Scientist: The target is a bacterial DNA-binding helix-turn-helix (HTH) domain protein: MAEGTQITPEDLDLASPFEKYEGKGLREAREELERDLIQRAISRSRGNISKAAEELGISRPTLYEMMERLKIIKKEV

The starting design is an 89-residue minibinder: SMSLEEIFRRVISRDFPGYTEEEIEAAIRGARRFAREEGISESEVTEDFAYKFMNAVEWIEHYAYRHGLTIDEVPPEIARNMIRAALAQ

This is the structural model for those sequences.
């Protein structure tokens, strides 16, 4: 009987990077990651949406669509 | 010395990638209108002014998208208040 798969150290660490996704379906986990990436890019760009979109490798209109879908808004003052 | 248009084109090309020529022209028209309405001489426009104005334009665009509006349909007072807030920091 042949056994196929070698487990690497990274395989054993996968639980750590996935802790915040436990109990989520694929769509919810994807959205949480997308929200996190977008919020970080906007923060690094100090609110410059054009630079955030460029960093994320998407267009400005695509970023607006994602922000609306994910309920990300600029904090109002 | 640089004109308002020259200043805006420089700031946009450097700091606001992805704007089309039509969008750039609209932003410049909006900036001239705002300056006139606020009593700001075009000769007083700086790169700092243009950067903050364009930052506001991006967030006005996001507001428009969120509400199913074109940018022209955004209530003018909402847009002006967002620009004033950006300029005031």
């Amino acid at each position: 009987m042949a056994e196929g798969t070698q487990i690497t150290p990274e395989d054993l660490d996968l639980a750590s990077p996935f802790e915040k996704y436990e109990g989520k379906g694929l769509r919810e986990a994807r959205e949480e990651l997308e929200r996190d990436l977008i919020q970080r890019a906007i923060s690094r760009s100090r609110g410059n949406i054009s630079k955030a979109a460029e960093e994320l490798g998407i267009s400005r209109p695509t970023l607006y669509e994602m922000m609306e879908r994910l309920k990300i808004i600029k904090k109002e003052v | 010395s640089m004109s308002l248009e020259e200043i805006f084109r420089r700031v946009i090309s450097r700091d606001f990638p992805g704007y089309t020529e039509e969008e750039i022209e609209a932003a410049i028209r909006g900036a001239r209108r705002f300056a006139r309405e606020e009593g700001i001489s075009e000769s007083e426009v700086t790169e700092d002014f243009a950067y903050k104005f364009m930052n506001a334009v991006e967030w006005i665009e996001h507001y428009a998208y969120r509400h199913g509006l074109t940018i022209d349909e955004v209530p003018p007072e909402i847009a002006r208040n967002m620009i004033r807030a950006a300029l005031a920091q």

How does it sit?

Colleague: The structures and binding outcomes here all come from computation, not measurement. Binder residues D15 to Y19, mostly in a loop, lie against target N48, S50, K51, E54 and R60, and binder E23 forms a salt bridge with R60. The binder's third helix, from Y51 to R66, runs along target G47 to S50, R60, and a stretch from Y64 to K74.

Scientist: What does E58→D do in that helix?

Colleague: It ranks better and becomes the best design so far. The shorter acid still packs against target I49 and hydrogen-bonds to S50, but gives up packing on S50 and a bond to the I49 backbone. A smaller side chain may fit more comfortably here.

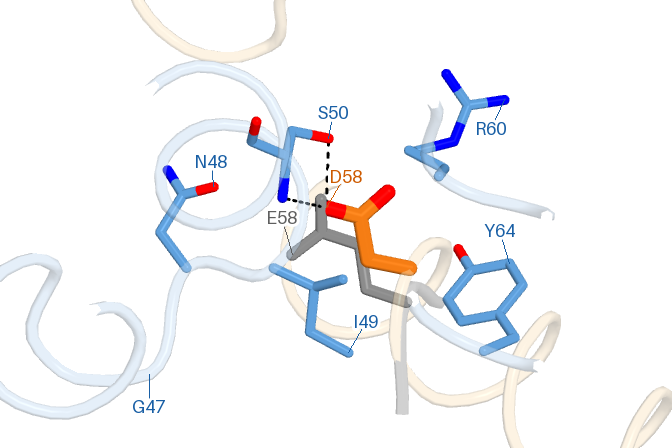
E58→D near target I49, S50 and Y64, with the old side chain gray, the new one orange and target residues blue. Each close-up shows one of several predicted models, with close polar atoms joined by dashes; only those that persist from model to model count as bonds in the text.

Scientist: And P17→E, in the loop?

Colleague: That is predicted to destabilize the complex. Proline rests against target S50 and E54. Glutamate loses that packing and puts a negative charge beside E54, which probably repels it.

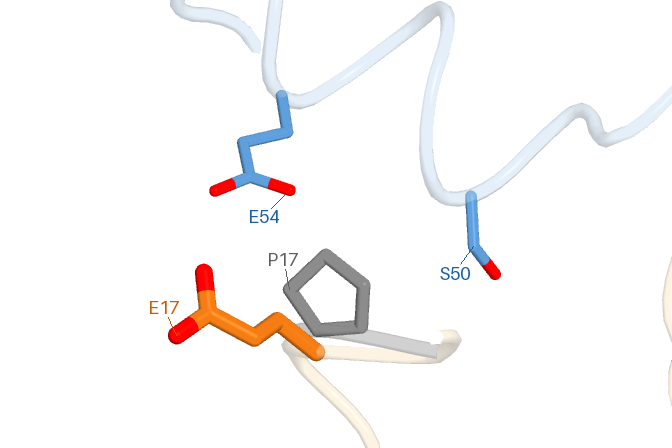
P17→E with target S50 and E54.

Scientist: What about F16→M together with D58→E?

Colleague: The mutant ranks far worse, with no reliable binding arrangement. Since E58 restores the starting residue, only M16 separates it from the starting design. That suggests flexible methionine cannot replace the phenylalanine ring against target N48 and S50.

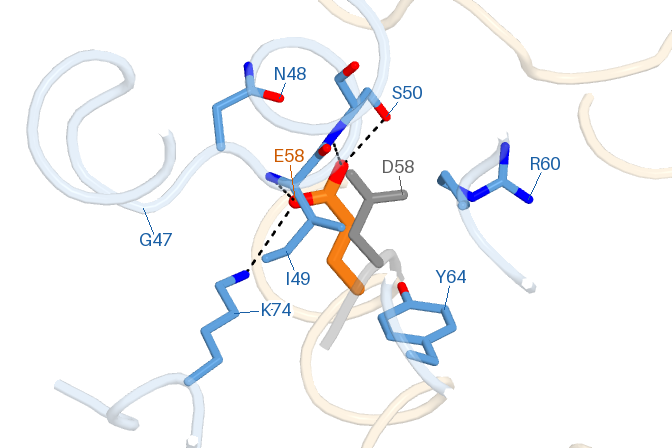
D58→E near target I49, S50 and Y64.

Scientist: Suppose we combine Y51→V and D58→Y.

Colleague: It comes out far behind in the prediction, and its placement is uncertain. Valine cannot make Y51's hydrogen bond to target N48, and tyrosine at 58 may crowd I49 and S50. Either could be responsible.

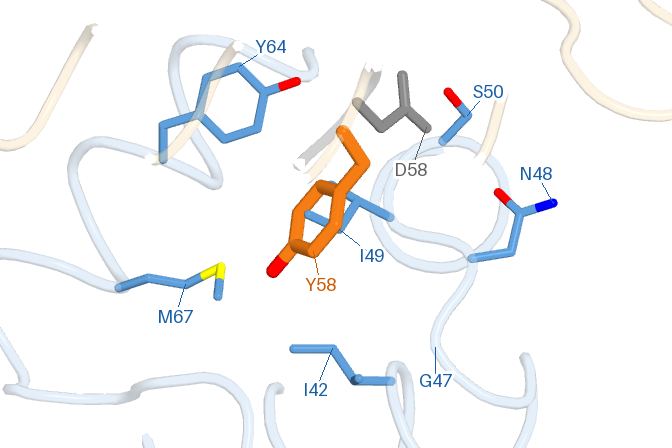
D58→Y laid onto the earlier design's pose, near target I49, S50 and Y64.

Scientist: How does R14→L fare, in the first helix?

Colleague: It ranks about the same, so R14 stays. Both arginine and leucine only graze target K51.

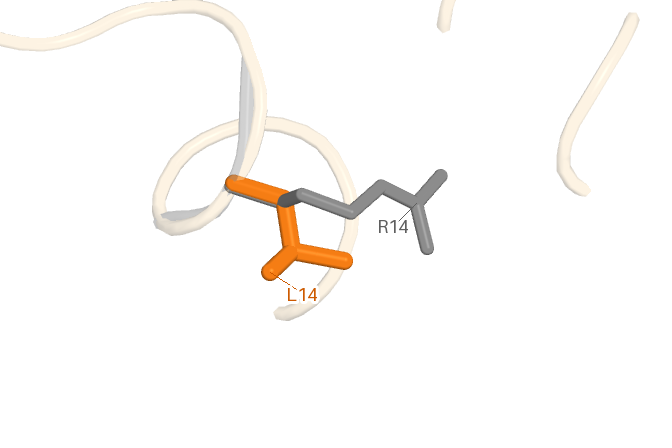
R14→L, with no target residue close enough to draw.

Scientist: And W59→E with E61→L?

Colleague: The pair is expected to reduce affinity greatly, and no dependable pose emerges. W59 normally lies against target I49, M67 and K74 and hydrogen-bonds to the G47 backbone, while E61 engages R60 and Y64. One change removes a large ring and the other a charge, and this mutant cannot separate their effects.

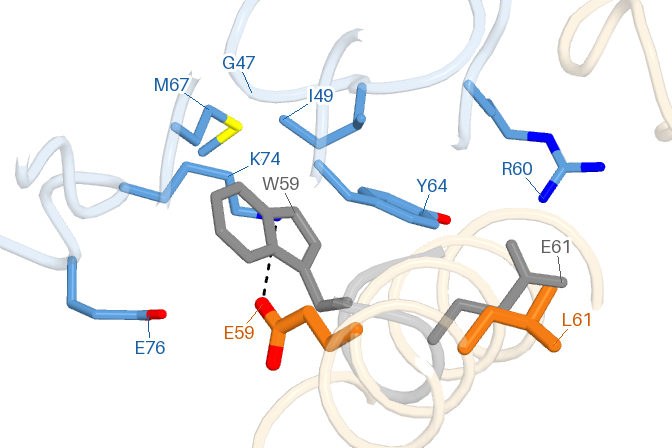
W59→E and E61→L near target I49, R60, Y64, M67 and K74.

Scientist: Back in the loop, what about F16→S with Y19→W?

Colleague: That ranks far worse, again without a trustworthy pose. Serine removes the ring lying on target N48 and S50, while tryptophan enlarges the one against R60. This result alone cannot assign the blame.

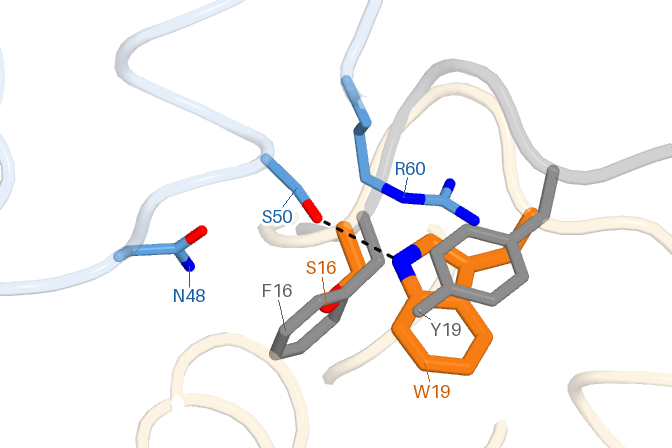
F16→S and Y19→W with target N48, S50 and R60.

Scientist: What does E61→L do by itself?

Colleague: It is predicted to destabilize the complex severely, leaving the binder without a convincing placement. Leucine can form neither the salt bridge to target R60 nor the hydrogen bond to Y64, so these look important.

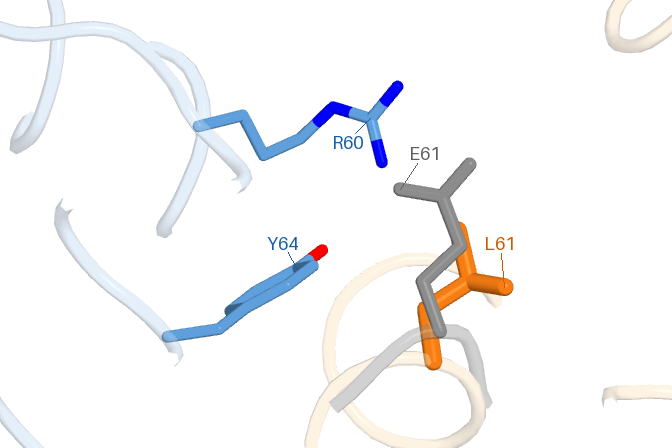
E61→L with target R60 and Y64.

Scientist: How about Y19→W with H62→Y?

Colleague: This mutant comes out ahead in the prediction, and both changes carry forward. W19 stays against target R60 and adds a hydrogen bond to S50. Y62 keeps histidine's packing on Y64 and M67, extends to E68 and I72, and hydrogen-bonds to the backbone of M67, E68 and I72. Binder P17 also gains contact with target K51, and binder R66 with E68. Either change could be behind the gain, though W19 being tolerated points to F16→S in the earlier pairing.

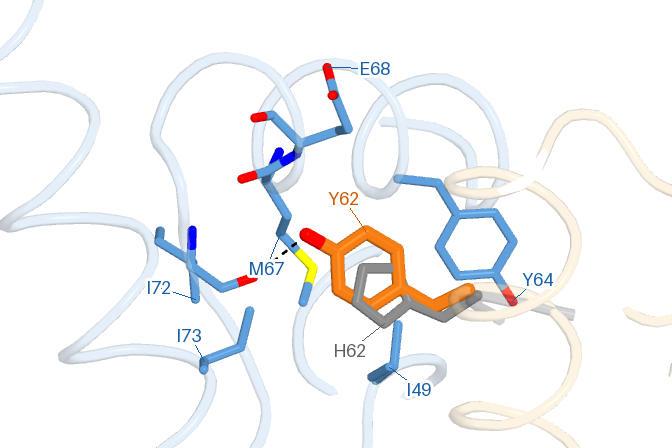
H62→Y near target Y64, M67, E68 and I72.

Scientist: F16→Y adds just a hydroxyl. What happens?

Colleague: It ranks worse. Tyrosine lies against target N48 and S50 just as phenylalanine does, so the contacts don't explain the drop.

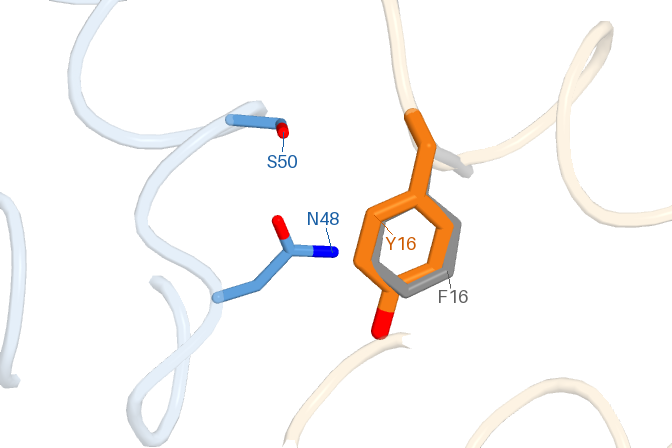
F16→Y with target N48 and S50.

Scientist: And E23→I, in the second helix?

Colleague: That is expected to reduce affinity sharply. The salt bridge to target R60 disappears, and isoleucine finds no lasting contact. Binder P17 also loses its packing on target K51, and Y62 on I72. R60 seems to favor an acid here as well as at 61.

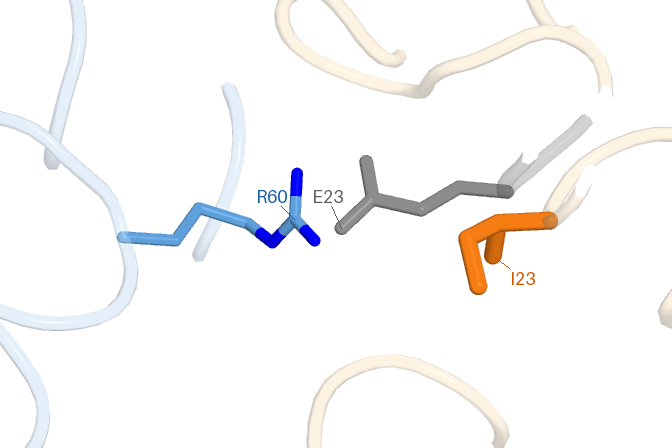
E23→I with target R60.

Scientist: What if P17→E is paired with E23→W?

Colleague: The prediction puts it far behind. E17 trades packing on target S50, K51 and E54 for a like charge near E54, and W23 gives up the R60 salt bridge without a steady replacement. Both plausibly contribute.

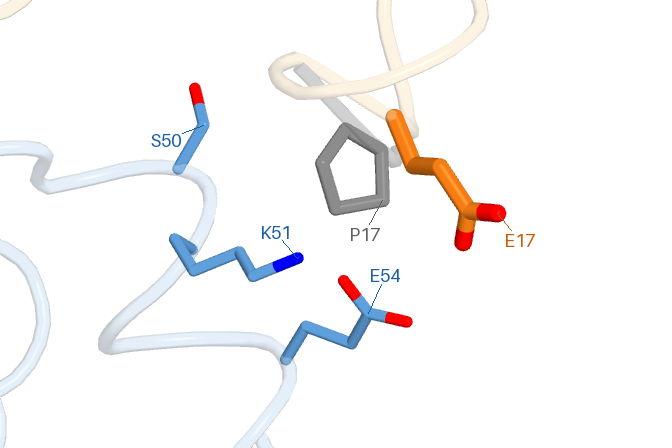
P17→E with target S50, K51 and E54.

Scientist: What does removing a side chain with D58→G do?

Colleague: It is predicted to stabilize the complex, making this the best design so far. Position 58 loses its contacts with target I49 and S50, keeping only its backbone hydrogen bond to Y64. Elsewhere, binder N55 now packs on target N48 and W59 reaches I42, although P17 leaves K51. Glycine usually costs a helix stability, but here the extra room may let the helix settle against the target. That fits the progression from glutamate to aspartate to glycine.

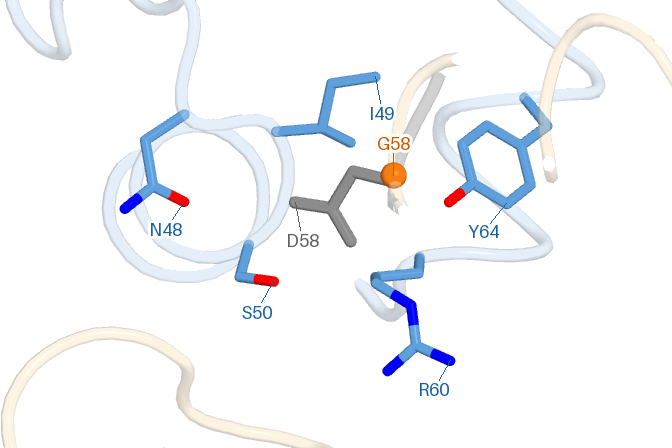
D58→G near target I49, S50 and Y64.

Scientist: What about reversing a charge with E61→K?

Colleague: It ranks far worse, with no reliable pose. Lysine would put a positive charge near target R60, likely turning attraction into repulsion.

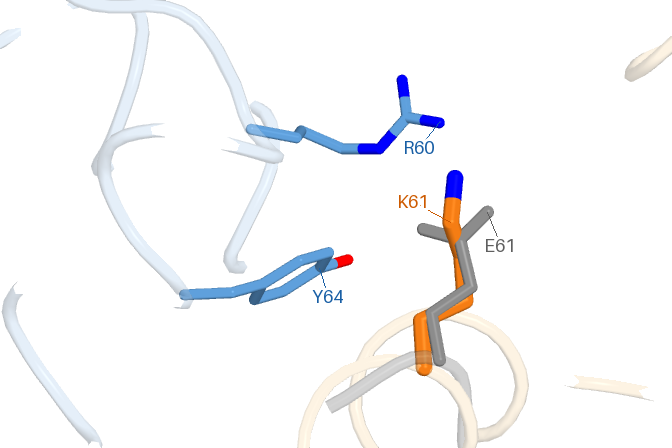
E61→K laid onto the earlier design's pose, with target R60 and Y64.

Scientist: And E61→L, now that G58 is in place?

Colleague: It still comes out far behind in the prediction. Leucine packs on target Y64, but the hydrogen bond and the R60 salt bridge are gone, and the binder shifts. Nonpolar contact apparently cannot substitute for them.

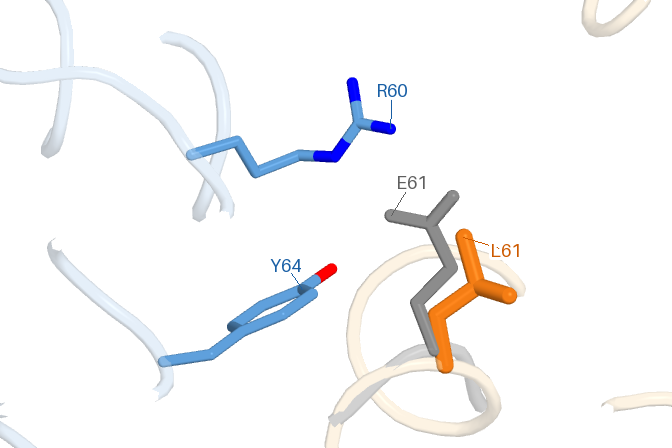
E61→L beside target R60 and Y64.

Scientist: How does a larger ring, F16→W, fare?

Colleague: It is expected to reduce affinity. Tryptophan keeps the packing on target N48 and S50 and adds a hydrogen bond to N48, while binder N55 gains one to the R46 backbone. However, binder P17 loses its packing on S50, and the hydrogen bonds from binder G18 to R60 and Y51 to N48 vanish. The extra bulk may displace its neighbors.

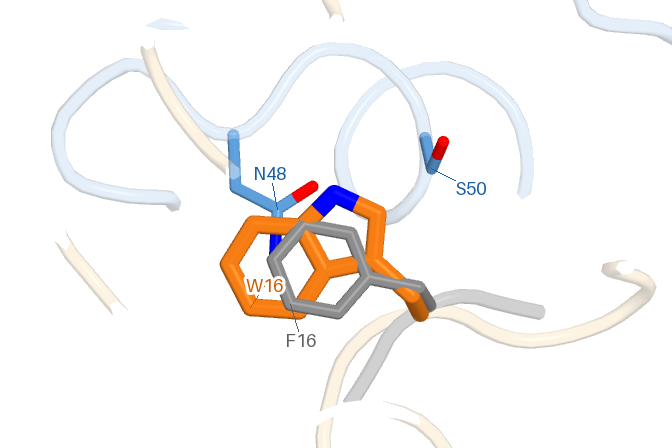
F16→W with target N48 and S50.

Scientist: And R66→H, further along the third helix?

Colleague: That ranks worse. Both residues pack on target E68, and histidine adds a hydrogen bond to it, so the contacts give no clear reason. Losing a positive charge near that acid is one possibility.

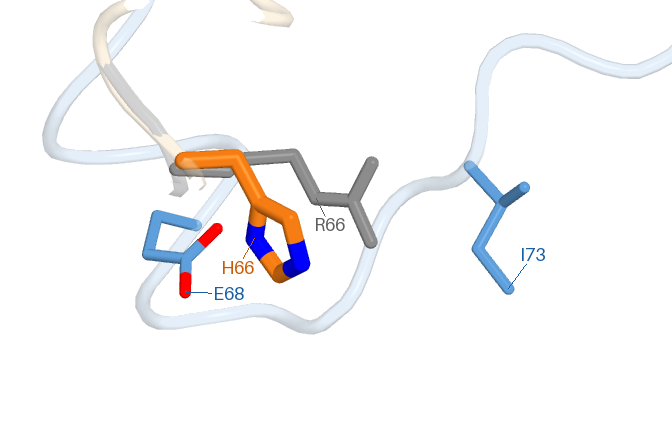
R66→H with target E68 and I73.

Scientist: What does Y62→V do?

Colleague: It is predicted to destabilize the complex. Valine touches target I49, Y64 and M67, but loses the E68 packing and the hydrogen bonds to the backbone of M67, E68 and I72. The contacts from binder N55 to N48 and G58 to Y64 also go. Tyrosine's reach and hydroxyl both appear useful.

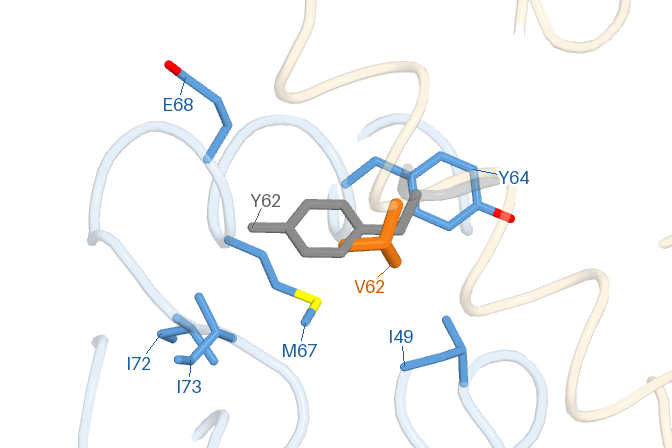
Y62→V near target I49, Y64, M67, E68 and I72.

Scientist: And R14→A?

Colleague: The ranking is essentially unchanged, so R14 remains. Neither side chain makes a steady target contact, consistent with the leucine result.

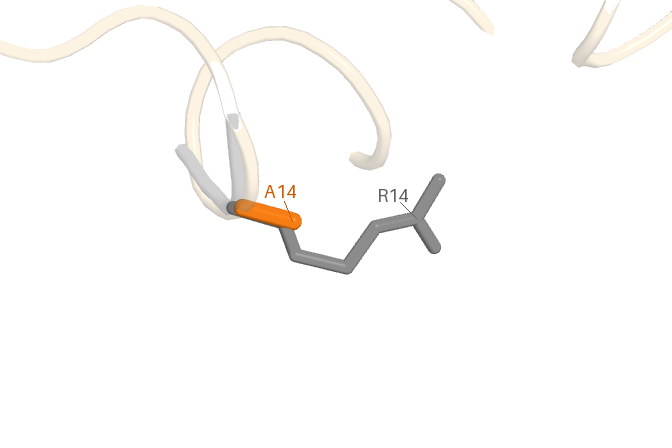
R14→A, with no target residue near enough to show.

Scientist: Which design is best overall?

Colleague: The one carrying Y19→W, E58→G and H62→Y. It ranks far better than the start, with a confidently predicted interface.

Its sequence is: SMSLEEIFRRVISRDFPGWTEEEIEAAIRGARRFAREEGISESEVTEDFAYKFMNAVGWIEYYAYRHGLTIDEVPPEIARNMIRAALAQ

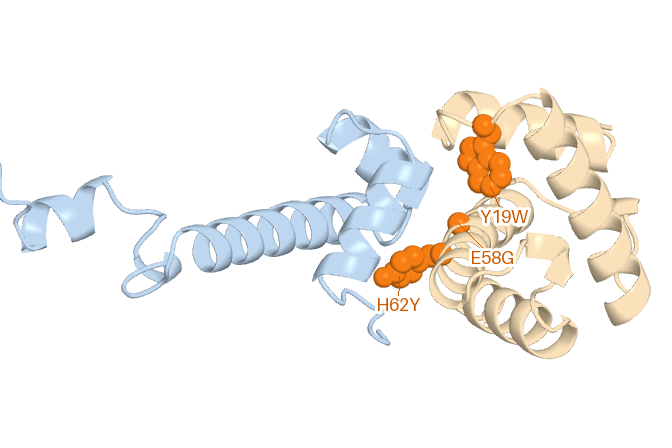
The final complex, with the target pale blue, the binder pale orange and side chains that differ from the start as orange spheres.

Scientist: So what does this target want from a binder?

Colleague: The predictions favor acids at binder positions 23 and 61, both paired with target R60, with E61 also hydrogen-bonding to Y64. In the loop, they favor phenylalanine at 16 against target N48 and S50, and proline at 17 beside E54. Tryptophan fits at 19, though its benefit is never isolated.

Along the third helix, they favor glycine at 58, tyrosine at 62 reaching the target backbone around M67 to I72, and arginine over histidine at 66. Binder W59 on target I42, I49 and M67, and Y51 bonded to N48, also belong to the modelled interface, but are only changed in pairs. Position 14 seems to matter little.

The predictions argue against nonpolar replacements for either acid, a positive charge at 61, a negative charge at 17, enlarging or removing the ring at 16, and bulk at 58. An added hydrogen bond does not guarantee a better ranking, and leaving room can be worth more than making a contact.